The target is the tail fiber assembly protein from Enterobacteriaceae.

Target sequence: MSDYYYSFKEKGFFWQPDTKSGDYPDDLIPLTDEHYRELMRGQVDGKYIEHRKGGPVLVEHREYTPEELAAQAEARKAELLAEAESVIAPLARAVKLNIATDEEIKRLEAWELYSVLVNRVDTSNPEWPEQPV

Starting minibinder: QIDLFYLFNKIIQEILQELRKKLSKLPPEERKRYEEKIKEIMYKLLDLQEEWIERQRRERRRRRRRRWRRR

The two are predicted to dock like this:
Amino acid sequence: MSDYYYSFKEKGFFWQPDTKSGDYPDDLIPLTDEHYRELMRGQVDGKYIEHRKGGPVLVEHREYTPEELAAQAEARKAELLAEAESVIAPLARAVKLNIATDEEIKRLEAWELYSVLVNRVDTSNPEWPEQPV
Amino acid sequence: QIDLFYLFNKIIQEILQELRKKLSKLPPEERKRYEEKIKEIMYKLLDLQEEWIERQRRERRRRRRRRWRRR
């Protein structure tokens, strides 16, 4: 005697469906209260419900689509560019004021090259340059 | 006839899918802040579902008492 049911055809959940009405799918599988709670809590915790004929399961991570992978690469690119700018700005000021050491000049050049290379990364097929010291 | 429980869960799945899609485009620190807010909202939505279920259980008990008394 179960309150919760799952349909793979509908990829959905039902509570005490009235199957006599004929309005419900013919593939209902009962779920225990504990199983239903685990699925709902899993979604809150960032897990995914994977739909299967034998019943729903929680998975830690579904495969990312190419669009999602590109979005992740875009986020990393933006972060790396922001970090590079924070390093470059004070070094560039030292050079502009004519007080930069030789080491600061070399470091500035390395970080500027890095920033250019990061900006050119193709986020659909990313190859990340090695960050300077 | 619309099954409200089914519809509620379908809407949640669709909203969560769209939100996670948008969050994947954000820097990790900003993504983390929104993920925490989404977790809070999801917790409240689960509480609403539990309240709805409890109301339906009370209504079922009332219907059984009415049938029992008519006999």

All structures here are models, and every effect on binding is predicted by scoring them rather than measured.

The first round, D3Y/R20Y, scores level with the starting design. Binder Asp3 hydrogen-bonds to target Tyr24, whereas a tyrosine there lies against target Phe14 and bonds to the backbone of Asp23. In the binder's first helix, Arg20 reaches the backbone of target Gln43 and Lys47; its replacement bonds to the Val44 backbone instead and stays against Gly46. The pair seems to trade one set of contacts for another, and neither change is kept.

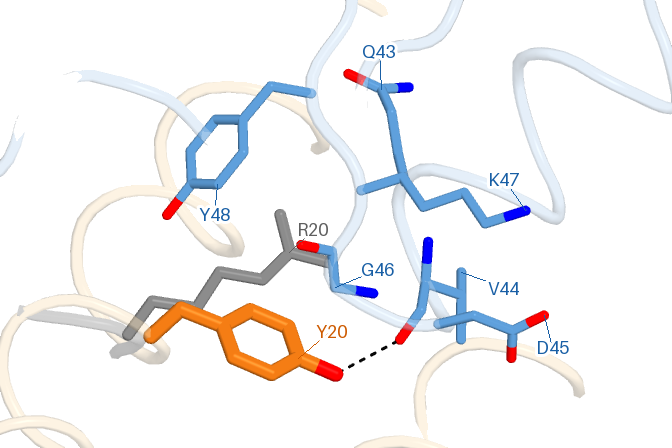
R20Y beside target Gln43 through Tyr48, with the old side chain in gray, the new one in orange and target residues in blue. Here and below, any dashes link polar atoms that lie close in one sampled model; the text counts only contacts that most of the models share.

With Y6F/Q56T, predicted affinity is essentially unchanged. Phenylalanine at binder position 6 gives up the hydrogen bond to target Glu10 but still covers Glu10, Gly12 and Phe14, which suggests that the ring matters more than the hydroxyl. In the second helix, Thr56 touches target Trp15 just as the glutamine does. The starting design remains the current lead.

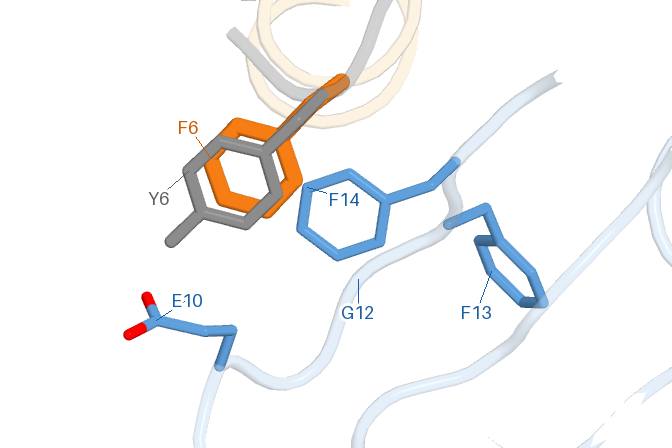
Y6F with target Glu10, Gly12, Phe13 and Phe14.

R31K also makes no appreciable difference to the score and is left behind. Binder Arg31 only grazes target Tyr64, and the lysine finds no lasting partner, so this swap of positive side chains has little to disturb.

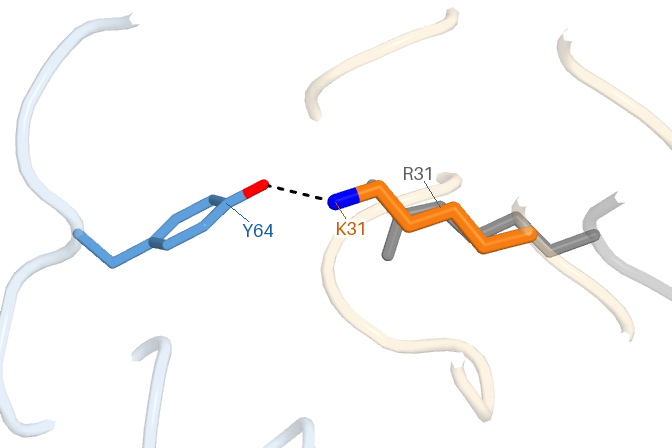
R31K near target Tyr64.

Q13E is predicted to stabilize the complex. Binder Gln13 sits loosely among target Lys11, Phe13, Gln43 and His51, while the glutamate forms a hydrogen bond to His51. A carboxylate is a good acceptor for a histidine NH, and the nearby lysine may also favor a negative charge. Some neighboring contacts shift, but the new bond is the likeliest source of the gain. This design becomes the current lead.

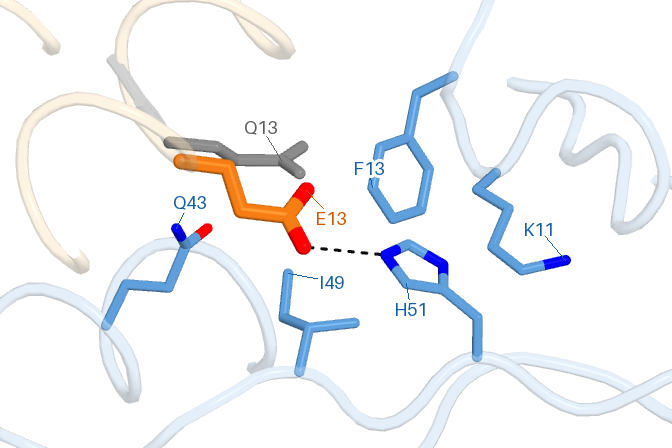
Q13E among target Lys11, Phe13, Gln43, Ile49 and His51.

R60H scores on a par with the current lead and is not adopted. Binder Arg60 lies along target Gln16 and hydrogen-bonds to it, whereas the shorter histidine makes no consistent contact. That interaction apparently contributes little.

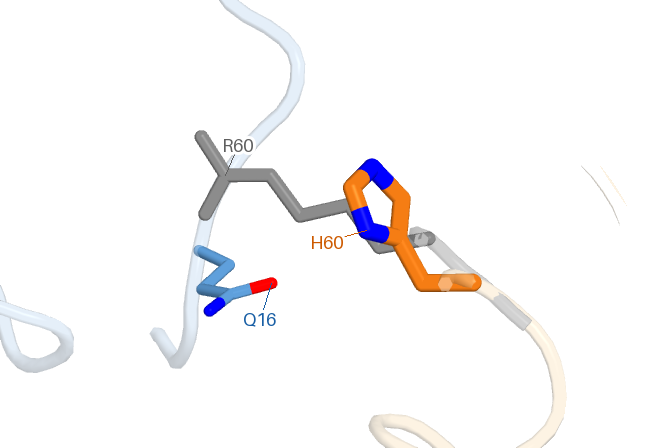
R60H next to target Gln16.

Y6R is a poorer predicted binder than the current lead. The arginine gains a salt bridge to target Glu10 and a bond to the Asp23 backbone, and it touches Phe14 and Tyr24. However, it no longer covers Glu10 and Gly12 as the tyrosine does, and binder Asp3 loses its packing against target Phe14 and Tyr24. Since phenylalanine is tolerated here, I infer that a flat ring suits this surface better than a flexible, charged chain. Tyr6 stays.

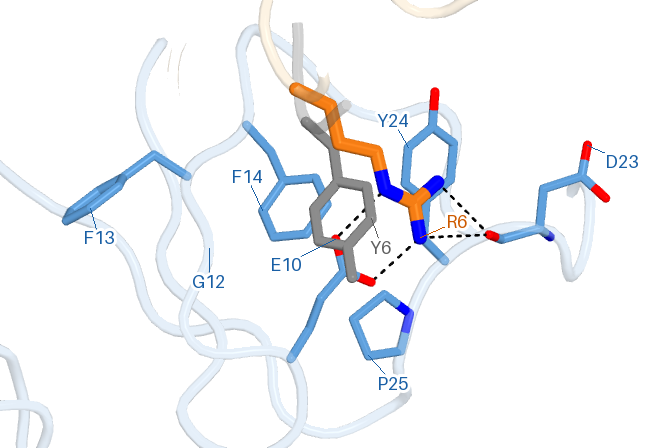
Y6R with target Glu10, Gly12, Phe13, Phe14, Asp23, Tyr24 and Pro25.

L16E/S24G is expected to reduce affinity. Binder Leu16 rests against target Gln43, but the glutamate only brushes Gly46 and Lys47, and binder Arg20, a turn away, loses its bond to the Gln43 backbone and its contact with Gly46. Gly24 replaces a barely engaged serine and makes a backbone hydrogen bond to target Gln72. Either the lost leucine packing or glycine's tendency to loosen a helix could be responsible, and both changes are dropped.

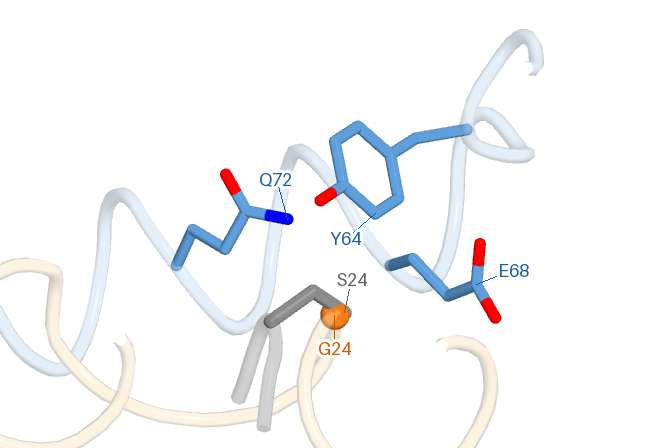
S24G near target Tyr64, Glu68 and Gln72.

For Y43Q, the score hardly moves. Binder Tyr43 leans on target Val44, which the glutamine scarcely reaches, but binder Met42 and Leu46 pick up contacts with target Gln43 and Val44, respectively. These may make up for the missing ring. The current lead keeps its tyrosine.

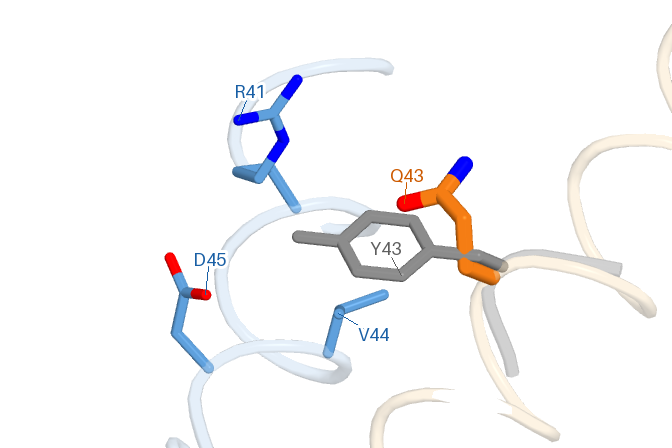
Y43Q with target Arg41, Val44 and Asp45.

L16E/Q49M scores far below the current lead and is discarded. This time binder Glu16 does stay against target Gln43, although binder Arg20 again loses its bond to that residue's backbone. Binder Gln49 hydrogen-bonds to target Tyr36, and methionine, a poor hydrogen-bonding partner, hardly meets the ring. Putting a charge in place of the leucine and leaving the tyrosine without this partner are both plausible costs, which the round cannot separate.

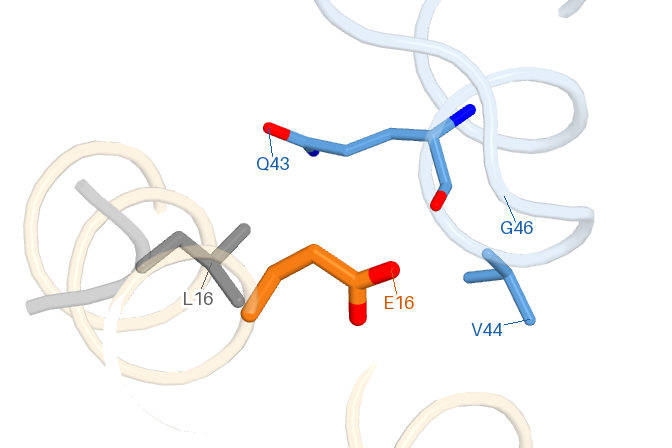
L16E beside target Gln43, Val44 and Gly46.

N9W/K21Y is inferior by the score. Tryptophan preserves the hydrogen bond from binder Asn9 to target Tyr36 and adds packing against Tyr36 and Met40, while binder position 21 touches target Glu68 as either lysine or tyrosine. Elsewhere, binder Leu16 comes away from target Gln43, and binder Leu46 from Met40. The bulky indole may crowd the helices, or the lysine's charge may be missed near Glu68. Neither change is carried forward.

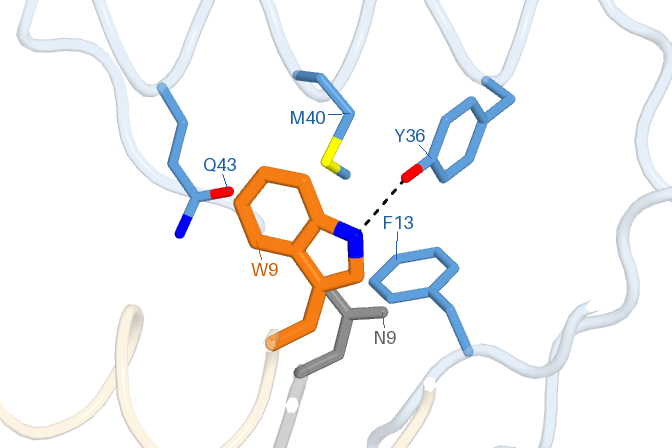
N9W with target Phe13, Tyr36, Met40 and Gln43.

K25E leaves predicted binding about where it is, and the current lead stands. Binder Lys25 touches target Ala71, and the glutamate has no regular partner. A charge reversal with so little effect suggests a peripheral position.

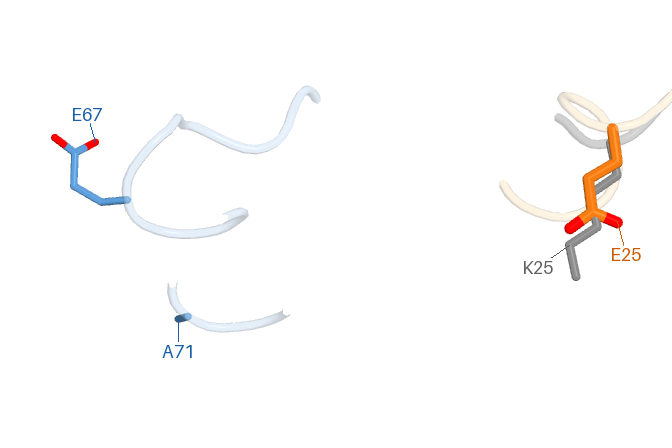
K25E near target Glu67 and Ala71.

I12F/Q56M is expected to enhance affinity. Binder Ile12 barely reaches target Gln43, but the larger phenylalanine settles against Met40, Gln43 and Val44, covering a largely nonpolar patch on the target helix. Binder Asn9 now also nestles against target Phe13, Tyr36 and Met40. Met56 keeps the glutamine's contact with target Trp15 and offers the indole a more hydrophobic partner. The contacts change most around Phe12, but neither change is tested alone, so the gain belongs to the pair. Both join Glu13 in the current lead.

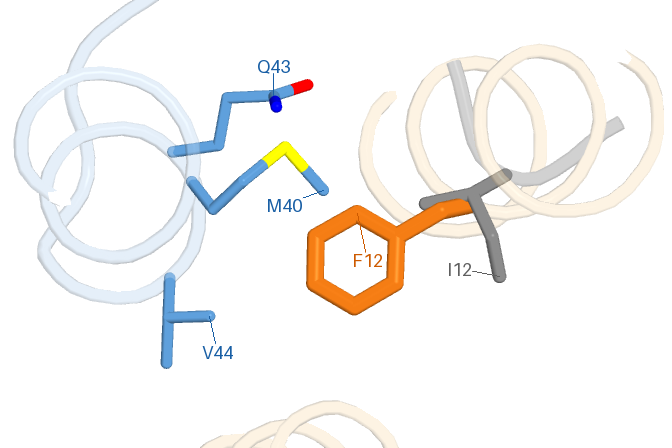
I12F against target Met40, Gln43 and Val44.

Y6Q/L16G is predicted to destabilize the complex severely. Of the tyrosine's contacts with target Glu10, Gly12 and Phe14, binder Gln6 retains only Phe14, and binder Lys10 loses its bond to the backbone of target Lys11. Gly16 has no side chain to lay against target Gln43 and may weaken the helix as well. The result fits a need for a ring at position 6 and a nonpolar side chain at 16, though their shares are unknown. The current lead is retained.

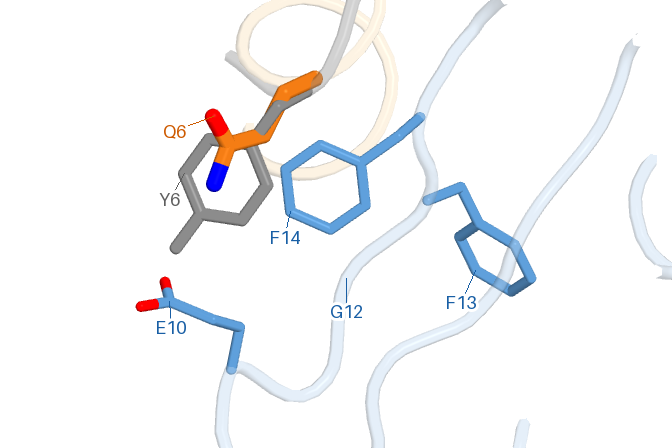
Y6Q with target Glu10, Gly12, Phe13 and Phe14.

R60H, now on the design carrying Phe12 and Met56, scores neither above nor below it to any real degree. Binder Arg60 bonds to both the side chain and the backbone of target Gln16; here the histidine keeps a bond to Gln16 and touches Trp15. With or without these contacts, histidine appears to be an even exchange, and the arginine stays.

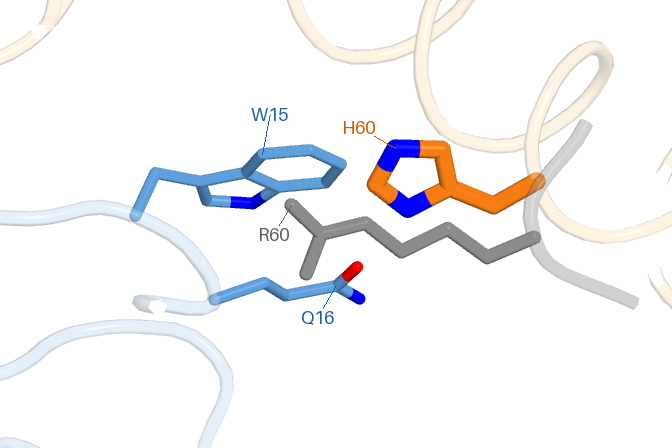
R60H beside target Trp15 and Gln16.

F12E/L16Q is a much poorer predicted binder and is set aside. Binder Glu12 makes no sustained contact where the phenylalanine covers target Met40, Gln43 and Val44, and binder Asn9 loses its packing against target Phe13, Tyr36 and Met40. Binder Gln16 still touches target Gln43, as the leucine does. A carboxylate would be costly to bury against methionine and valine, so I suspect position 12, though the more polar residue at 16 may contribute.

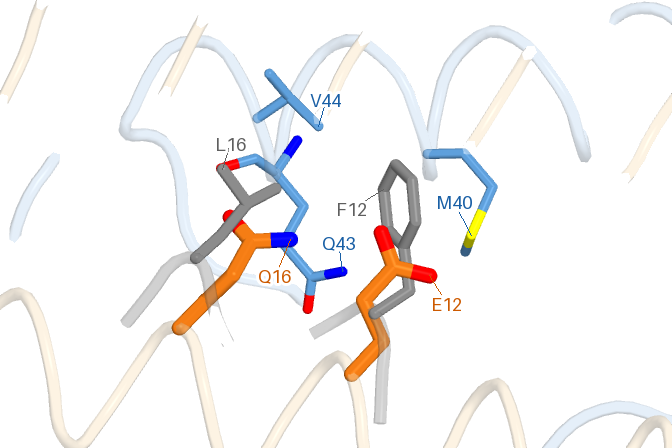
F12E/L16Q with target Met40, Gln43 and Val44.

Q17H/R60T is indistinguishable from the current lead by the score, so it is not taken up. Binder position 17 exchanges a glancing contact with target Tyr48 for packing against Arg62, while Thr60 gives up the arginine's hydrogen bonds to target Gln16. Binder Arg57 gains a bond to target Tyr4 and a salt bridge to Asp33, but also approaches the like-charged Arg37. These shifts may cancel, or may simply matter little.

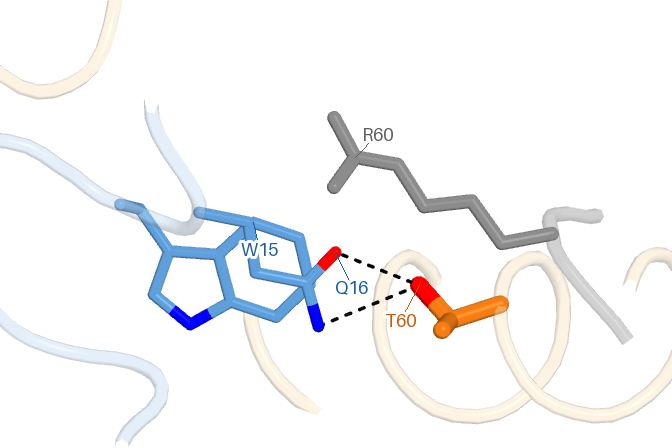
R60T near target Trp15 and Gln16.

The best design overall carries I12F/Q13E/Q56M. It scores far above the starting design, and its interface is modelled with confidence.

Final sequence: QIDLFYLFNKIFEEILQELRKKLSKLPPEERKRYEEKIKEIMYKLLDLQEEWIERMRRERRRRRRRRWRRR

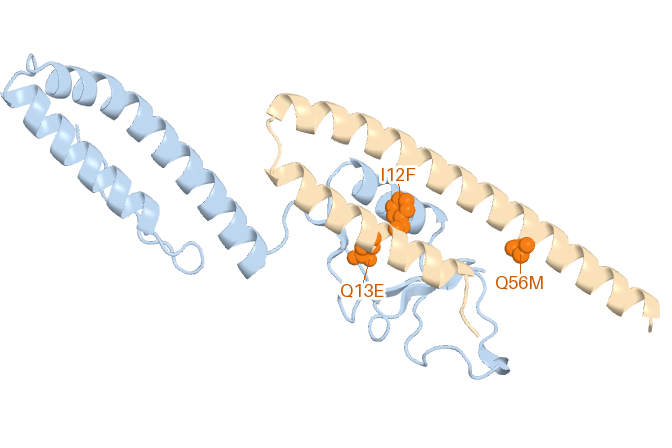
The whole final complex, with the target in pale blue, the binder in pale orange and the side chains that differ from the start as orange spheres.

Against this target, the predictions favor a binder whose first helix combines aromatic packing with well-placed polar groups. Position 6 should be a ring, tyrosine or phenylalanine, over target Glu10, Gly12 and Phe14. Position 13 does best with a glutamate facing target His51, the only gain traced to a single change. Phenylalanine at 12 against target Met40, Gln43 and Val44 is favored together with methionine at 56 against target Trp15. Leucine at 16 is worth keeping, since every design that replaces it scores lower, although always with a second change present.

The models also support keeping binder Asn9 and Gln49 as hydrogen-bonding partners for target Tyr36, with the same caveat about paired changes. Binder Phe5 sits among target Tyr4, Phe13, Phe14, Trp15 and Tyr36; binder Trp52 and Ile53 flank target Trp15; and binder Met42 and Leu46 meet the helix bearing Met40 and Val44. These look central but are never varied. Binder positions 25, 31, 43 and 60 tolerate the substitutions tried, with no predicted gain.

The predictions argue against arginine or glutamine in place of the ring at 6, a charge at 12, and polar residues or glycine at 16. They also caution against judging a change by its new contacts alone: the salt bridge from Arg6 and the extra packing from Trp9 both appear in poorer predicted binders.